Nanobody substitutions against a Chlorobium toxin

The target is a RelE/ParE family toxin from a type II toxin-antitoxin system of Chlorobium.

Target sequence: MKYRIVSLAAEDLAGAVNYYEAQRAGLGSDFLDEFEASLDRICQCPDAWREVSHNHRRHLFRRFPYAVLYYNDGNEIIVSGVMNLRMDPEKQRQRIERM

Starting nanobody binder, numbered sequentially along the chain: QVQLQESGGGLVQAGGSLRLSCAVSGSIVSDLFMDWYRQAPGKQRELVASLFRGGITIYADSVKGRFTITRDNAKNTVYLQMNSLKPEDTAVYYCHALKIDPDEANTYEHYWGQGTQVTVSS

Predicted structure:
Amino acid sequence: MKYRIVSLAAEDLAGAVNYYEAQRAGLGSDFLDEFEASLDRICQCPDAWREVSHNHRRHLFRRFPYAVLYYNDGNEIIVSGVMNLRMDPEKQRQRIERM
Amino acid sequence: QVQLQESGGGLVQAGGSLRLSCAVSGSIVSDLFMDWYRQAPGKQRELVASLFRGGITIYADSVKGRFTITRDNAKNTVYLQMNSLKPEDTAVYYCHALKIDPDEANTYEHYWGQGTQVTVSS
Repeated sequence: MKYRIVSLAAEDLAGAVNYYEAQRAGLGSDFLDEFEASLDRICQCPDAWREVSHNHRRHLFRRFPYAVLYYNDGNEIIVSGVMNLRMDPEKQRQRIERM
Repeated sequence: QVQLQESGGGLVQAGGSLRLSCAVSGSIVSDLFMDWYRQAPGKQRELVASLFRGGITIYADSVKGRFTITRDNAKNTVYLQMNSLKPEDTAVYYCHALKIDPDEANTYEHYWGQGTQVTVSS
């Protein structure tokens, strides 16, 4: 299944990668590996993961406190966010509602 | 279901040391992302230290080199060792856990302790 990453999600990803690389060399690369593994699972089984709003779903990372936010537009997977799960629950809700 | 119980707060002289404990029940501590947050009067709650279930540790810049987060799996407890304490470290310290179940329930949950006061006098 094809996928596309919207600009806001690409910014989320770059921000997380830069943050973790600054904490320890190689940790940003580990984050990217997790993101790619998450996309792999999403593209293999797009409907398997928890729905968080109308047609929007999330896929939780195992090694980092993050999730991929996405939806299926009928032809491809749209990655709409890479969300920090330690964020204030109200801010998380607001982020999901803007999608 | 997960419960966090903090202890070890109190009054300490500047330059002194204190060890906070966070006893965890309802889950194995090594399966959780464990954090210490603090909140000083009139300030926002801020992340102090984090210990990922994989063993990665992260510290706020203001505490690097002075604070150490550790885990004792046998006691199911997380510690925050605070050395070289400053008056600016005065705050309520909160233990926090994030439980992520990506494969089974595909859920995550936050758990908070009640907080413990740390007061550093000059």

All structures and binding effects here are computed predictions that experiments would have to confirm.

What does changing the binder's Arg53 to Leu, Ile56 to Ser and Ala105 to Ser do to affinity?

Prediction: It lowers it, so the starting design remains the parent sequence, the best so far. In CDR2, Leu53 cannot keep arginine's hydrogen bond to the backbone of target Arg62, and Ser56 trades nonpolar contact with target Leu27 for a hydrogen bond to Arg24. Either could be costly. In CDR3, Ser105 keeps its backbone bond to target Arg50.

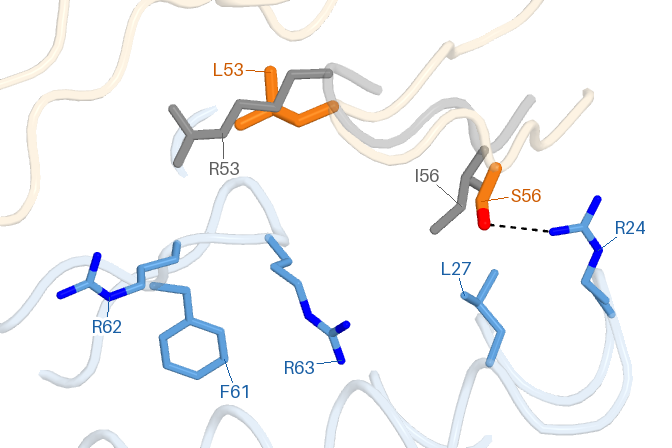
Ile56 to Ser and Arg53 to Leu near target Arg24, Leu27 and Arg62, with old side chains gray, new ones orange and target residues blue. In every panel, a dashed line is a polar contact in that particular model; only those that persist from model to model count as bonds in the text.

True or false: Asp35 to Tyr, Ile100 to Leu and Tyr108 to Gln make the binder weaker.

Prediction: True, much weaker, and no reliable complex emerges. In the parent sequence, Asp35 of CDR1 forms a salt bridge with target Arg86, Ile100 lies against target Leu60, Pro65 and Leu85, and Tyr108 covers a neighboring patch. Losing both a charge pair and a broad ring may explain the result.

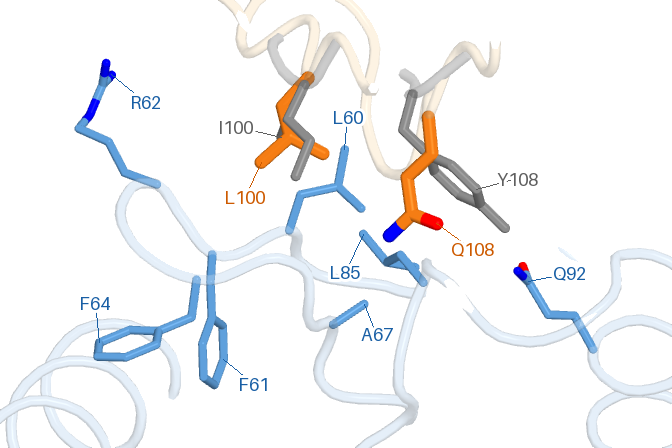
Tyr108 to Gln and Ile100 to Leu, laid onto the earlier pose near target Leu60, Leu85 and Gln92.

Should I worry that Phe52 to Tyr and Ile58 to Val might wreck binding?

Prediction: No, they should enhance it, and this variant becomes the parent sequence. Tyr52 keeps the ring's contacts with target Tyr20, Phe64 and Pro65 and adds a hydrogen bond to Tyr20. The smaller Val58 still touches target Gln23 but exchanges Tyr20 for Tyr19. Nearby, binder Ile56 reaches target Phe64, and binder Tyr59 bonds through its backbone to Gln23. The pair seems to seat CDR2 more snugly.

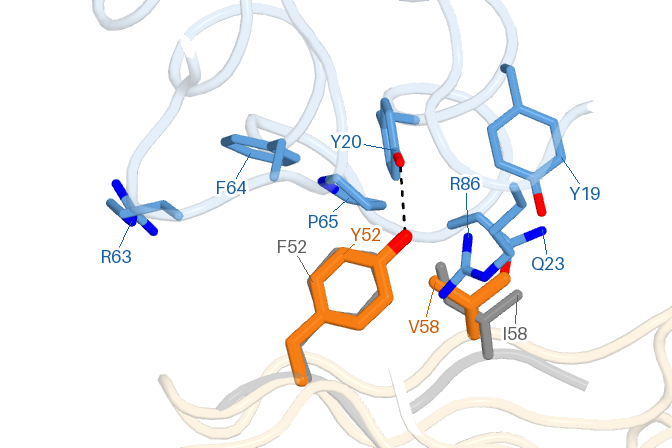
Phe52 to Tyr and Ile58 to Val beside target Tyr19, Tyr20, Gln23 and Phe64.

What is the net effect of altering the parent sequence with Ser50 to Thr and Tyr52 to Phe?

Prediction: A large loss in binding, with no dependable docking. Phe52 removes the hydroxyl that bonds to target Tyr20, while Thr50 adds a methyl group where serine bonds to target Arg86. Since the starting design accommodates Phe52, crowding by Thr50 is the likelier cause, though it is not tested alone.

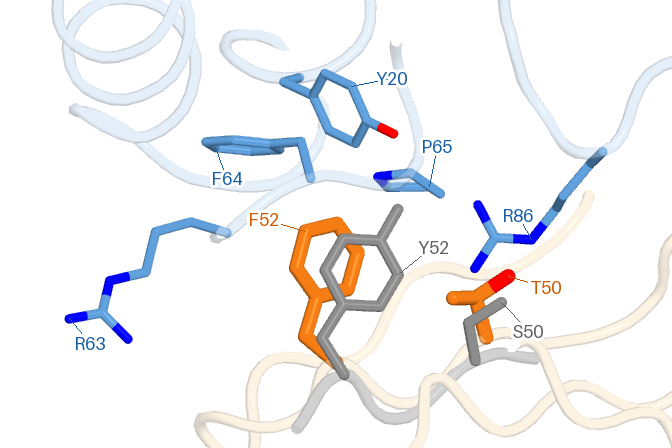
Tyr52 to Phe and Ser50 to Thr near target Tyr20 and Arg86.

After Ile100 to Val and Thr107 to Asp, how well does the nanobody bind?

Prediction: Probably better than before, and both substitutions carry forward. Thr107 only grazes the target, whereas Asp107 forms salt bridges with its Arg50 and Arg58, a natural match of charges. Val100 keeps target Leu60 but gives up Pro65 and Leu85, and binder Asn106 loses contact with Leu60. The new charge pairing plausibly outweighs the lost packing.

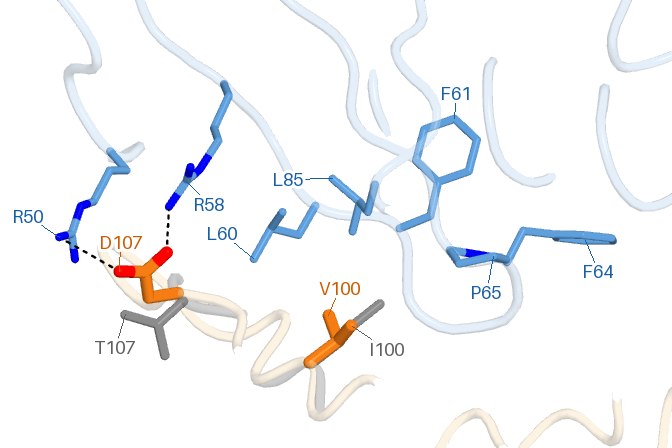
Ile100 to Val and Thr107 to Asp near target Arg50, Arg58 and Leu60.

Would you tell me whether the variant with Tyr52 to Lys and Pro102 to Thr binds more tightly or more loosely than the parent sequence?

Prediction: Far more loosely, and its placement is uncertain. Lysine puts a flexible, charged chain where a ring fits the target's largely nonpolar Tyr20, Phe64 and Pro65. Replacing Pro102, which rests on target Leu60 and Arg62, may also loosen CDR3.

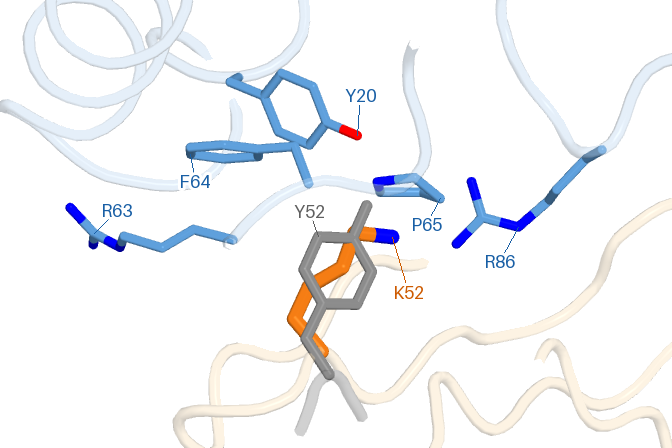
Tyr52 to Lys near target Tyr20, Phe64 and Pro65.

What do Ile56 to Lys, Thr57 to Trp and Val100 to Ile do to affinity?

Prediction: They lower it sharply. Lys56 gains a salt bridge with target Asp30 but abandons Leu27 and Phe64. Trp57, like the threonine before it, hardly meets the target, and Ile100 recovers its earlier contacts. As with Ser56, a polar bond seems a poor exchange for nonpolar packing at position 56.

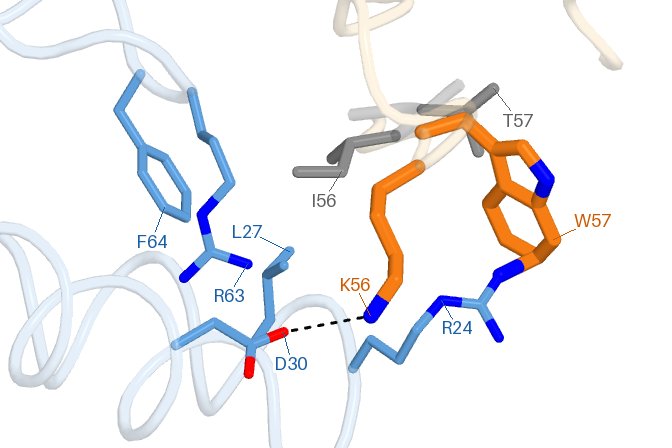
Ile56 to Lys and Thr57 to Trp near target Arg24, Leu27, Asp30 and Phe64.

True or false: Tyr52 to Asp and Tyr59 to Leu weaken binding.

Prediction: True, and greatly. Asp52 loses the ring's contacts and merely brushes target Arg63 and Arg86, while Leu59 loses the backbone bond to target Gln23. Binder Ser50 and Ile56 also let go of target Arg86 and Phe64, respectively, suggesting that the ring at position 52 helps seat its neighbors.

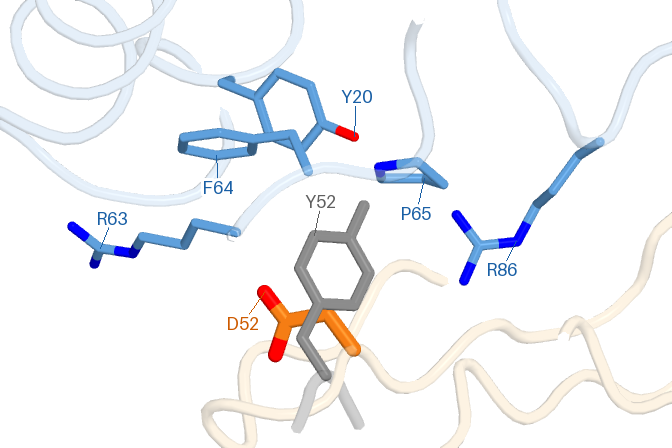
Tyr52 to Asp near target Tyr20, Arg63, Phe64 and Arg86.

Is there reason to fear for binding with Phe33 to Asn and Asp103 to Phe?

Prediction: Yes, it is expected to worsen greatly. Phe33 of CDR1 lies against target Arg63, Phe64 and Pro65, a surface the small, polar Asn33 no longer covers. Phe103 touches target Arg62 but cannot replace aspartate's salt bridge, and binder Pro102 slips off that arginine. Both substitutions may contribute.

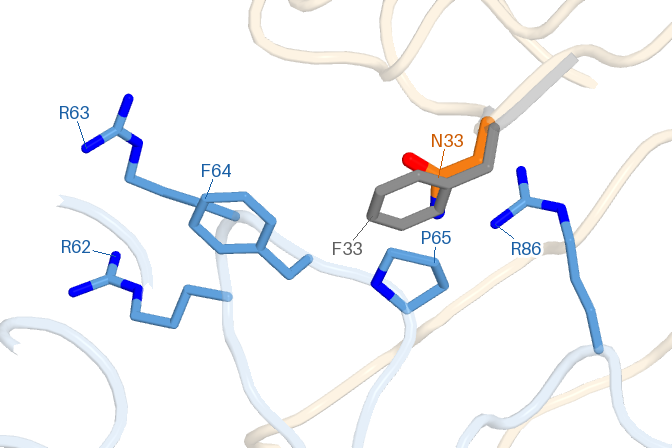
Phe33 to Asn near target Arg63, Phe64 and Pro65.

What is the net effect on binding of Leu98 to Lys, Asp107 to Gly and Tyr108 to Phe?

Prediction: A large net loss, with no trustworthy arrangement of the chains. Lys98 brings charge to where leucine meets the target's nonpolar Pro65 and Leu85. Gly107 cannot pair with target Arg50 or Arg58, and Phe108 lacks the hydroxyl that bonds to target Gln92. The trial cannot separate these effects.

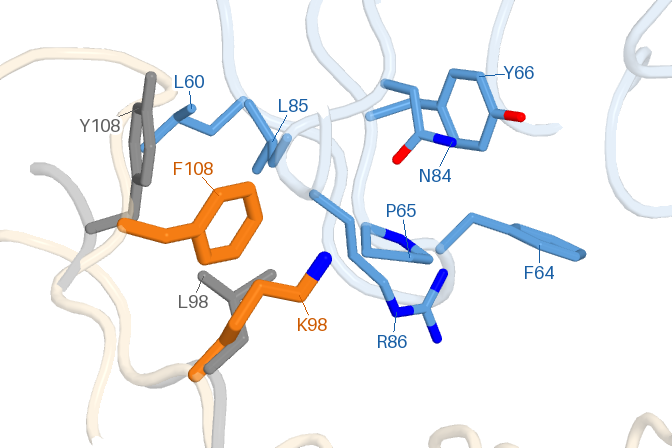
Tyr108 to Phe and Leu98 to Lys, laid onto the earlier pose near target Leu60, Pro65 and Leu85.

After Tyr59 to Ser and Tyr108 to Trp, how well does the nanobody bind?

Prediction: Probably less well. Ser59 keeps the backbone bond to target Gln23. The larger Trp108 retains target Arg58, Leu60 and Leu85 and reaches Met83, but loses the hydrogen bond to Gln92, while binder Asp107 stops packing against target Arg50. Extra bulk apparently does not make up for these losses.

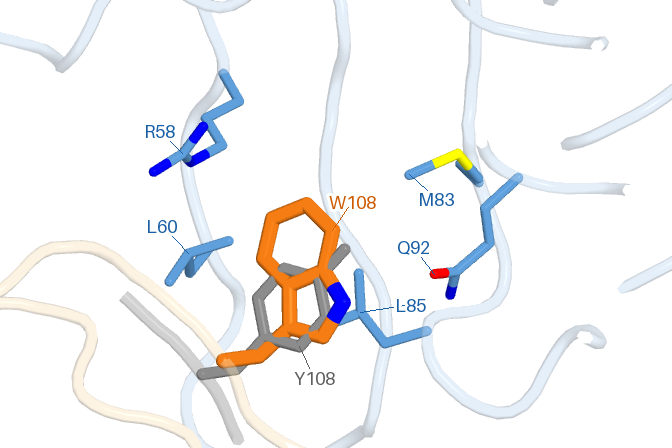
Tyr108 to Trp among target Arg58, Leu60, Met83, Leu85 and Gln92.

Could you say whether Asp35 to Thr and Tyr52 to Lys give tighter or looser binding?

Prediction: Much looser, with no convincing fit to the target. Thr35 removes the negative partner of target Arg86, and Lys52 again removes the ring, adding positive charge near that same arginine. Poor packing and repulsion may both be involved.

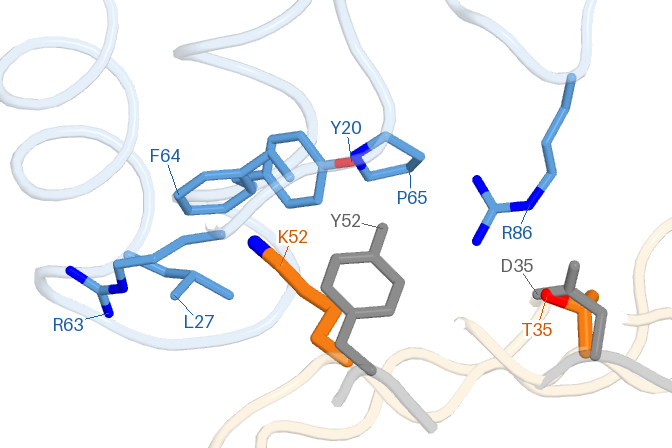
Tyr52 to Lys and Asp35 to Thr, laid onto the earlier pose near target Tyr20, Phe64 and Arg86.

What happens to affinity with Asp101 to Ser, Pro102 to Ile and Ala105 to Thr?

Prediction: It stays about the same, and the parent sequence is kept. Asp101 has little target contact for Ser101 to lose. Ile102 rests on target Leu60 and Arg62 as proline does, and Thr105 keeps the backbone bond to target Arg50. This stretch of CDR3 seems fairly tolerant.

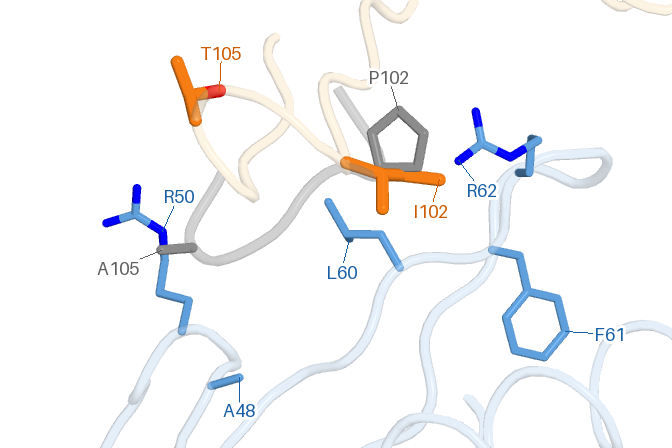
Pro102 to Ile and Ala105 to Thr near target Arg50, Leu60 and Arg62.

True or false: Arg53 to Ser, Asn106 to Gln and His110 to Gln make the binder weaker.

Prediction: False, it becomes stronger, and this is the new parent sequence. Asn106 only skims the target, but the longer Gln106 bonds to the backbone of target Ala48 and Arg50, lies against Trp49 and bonds through its own backbone to Arg58. Gln110 keeps the bond to the backbone of target Leu85, adds one to that of Met87 and touches Arg86, as binder His96 now does. These gains presumably outweigh Ser53 losing the bond to target Arg62 and binder Asp107 losing its packing on Arg50.

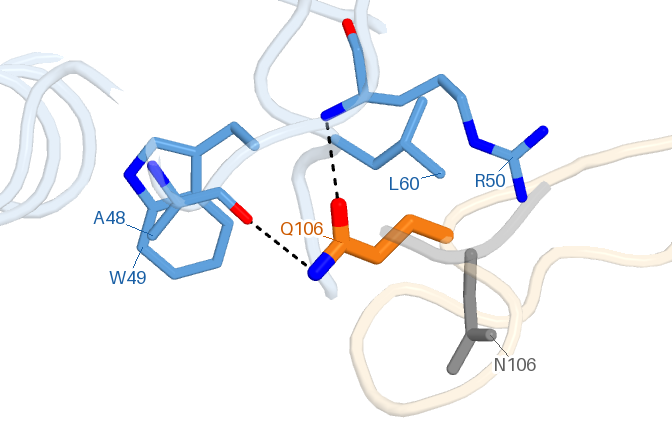
Asn106 to Gln beside target Ala48, Trp49 and Arg50.

Should I worry about binding with Tyr52 to Ile, Asp103 to Tyr and Tyr108 to Phe?

Prediction: Yes, it is expected to worsen. Tyr52, which now bonds to both Tyr20 and Arg86 of the target, gives way to an isoleucine that contacts only Phe64. Tyr103 touches target Arg62 without a salt bridge, and Phe108 loses target Leu60 and the bond to Gln92. Each substitution removes a polar link, which probably adds up.

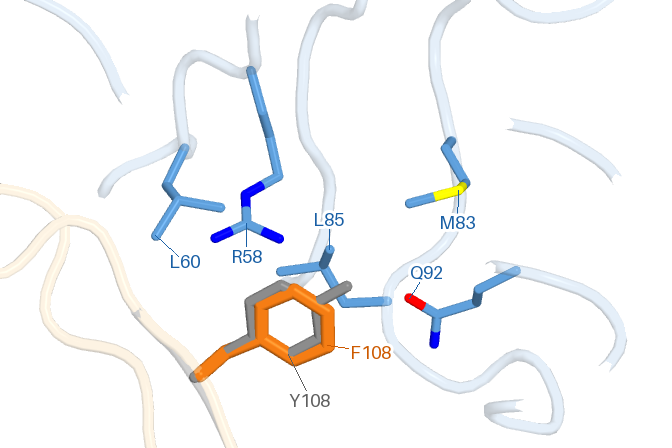
Tyr108 to Phe near target Arg58, Leu60, Leu85 and Gln92.

What is the net effect of Tyr52 to Arg and Val58 to Leu?

Prediction: A large loss in binding. Leu58 adds contact with target Tyr20, but Arg52 loses all of tyrosine's contacts and only grazes target Arg63. Binder Ile56 parts from target Phe64, and binder Tyr59 from Gln23. Once more, losing the ring appears to unsettle CDR2.

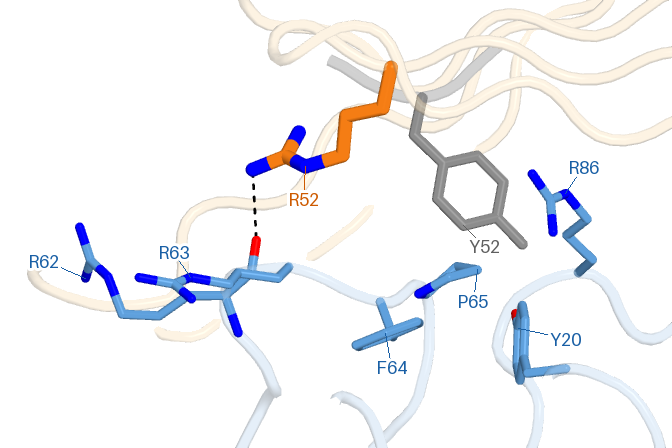
Tyr52 to Arg near target Tyr20, Arg63, Phe64 and Arg86.

The best design overall carries Phe52 to Tyr, Arg53 to Ser, Ile58 to Val, Ile100 to Val, Asn106 to Gln, Thr107 to Asp and His110 to Gln. It is predicted to bind far better than the starting design, with a confidently modelled interface.

Final sequence: QVQLQESGGGLVQAGGSLRLSCAVSGSIVSDLFMDWYRQAPGKQRELVASLYSGGITVYADSVKGRFTITRDNAKNTVYLQMNSLKPEDTAVYYCHALKVDPDEAQDYEQYWGQGTQVTVSS

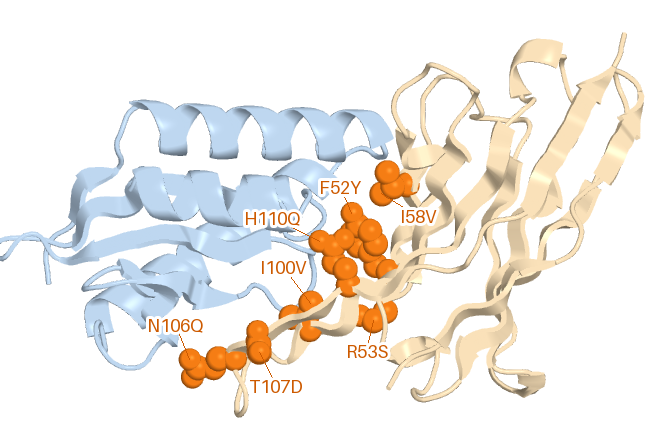
The final complex, with the target pale blue, the binder pale orange and side chains that differ from the start as orange spheres.

For this target, the predictions favor aromatic and nonpolar cover around its Tyr20, Leu27, Phe64 and Pro65, supplied by binder Phe33, Tyr52, Ile56 and Leu98, with Val58 alongside. They favor aspartates at binder positions 35, 103 and 107, facing target Arg86, Arg62 and Arg58, respectively, and a small serine at 50. Binder Tyr108 suits target Leu60, Leu85 and Gln92 by combining a ring with a hydroxyl, while glutamines at 106 and 110 reach the target's backbone.

Substitutions always come in groups here, so individual roles remain inferences. With that caution, the predictions argue against nonaromatic residues at binder position 52, polar ones at 33, 56 or 98, removal of those aspartates, and replacement of Tyr108.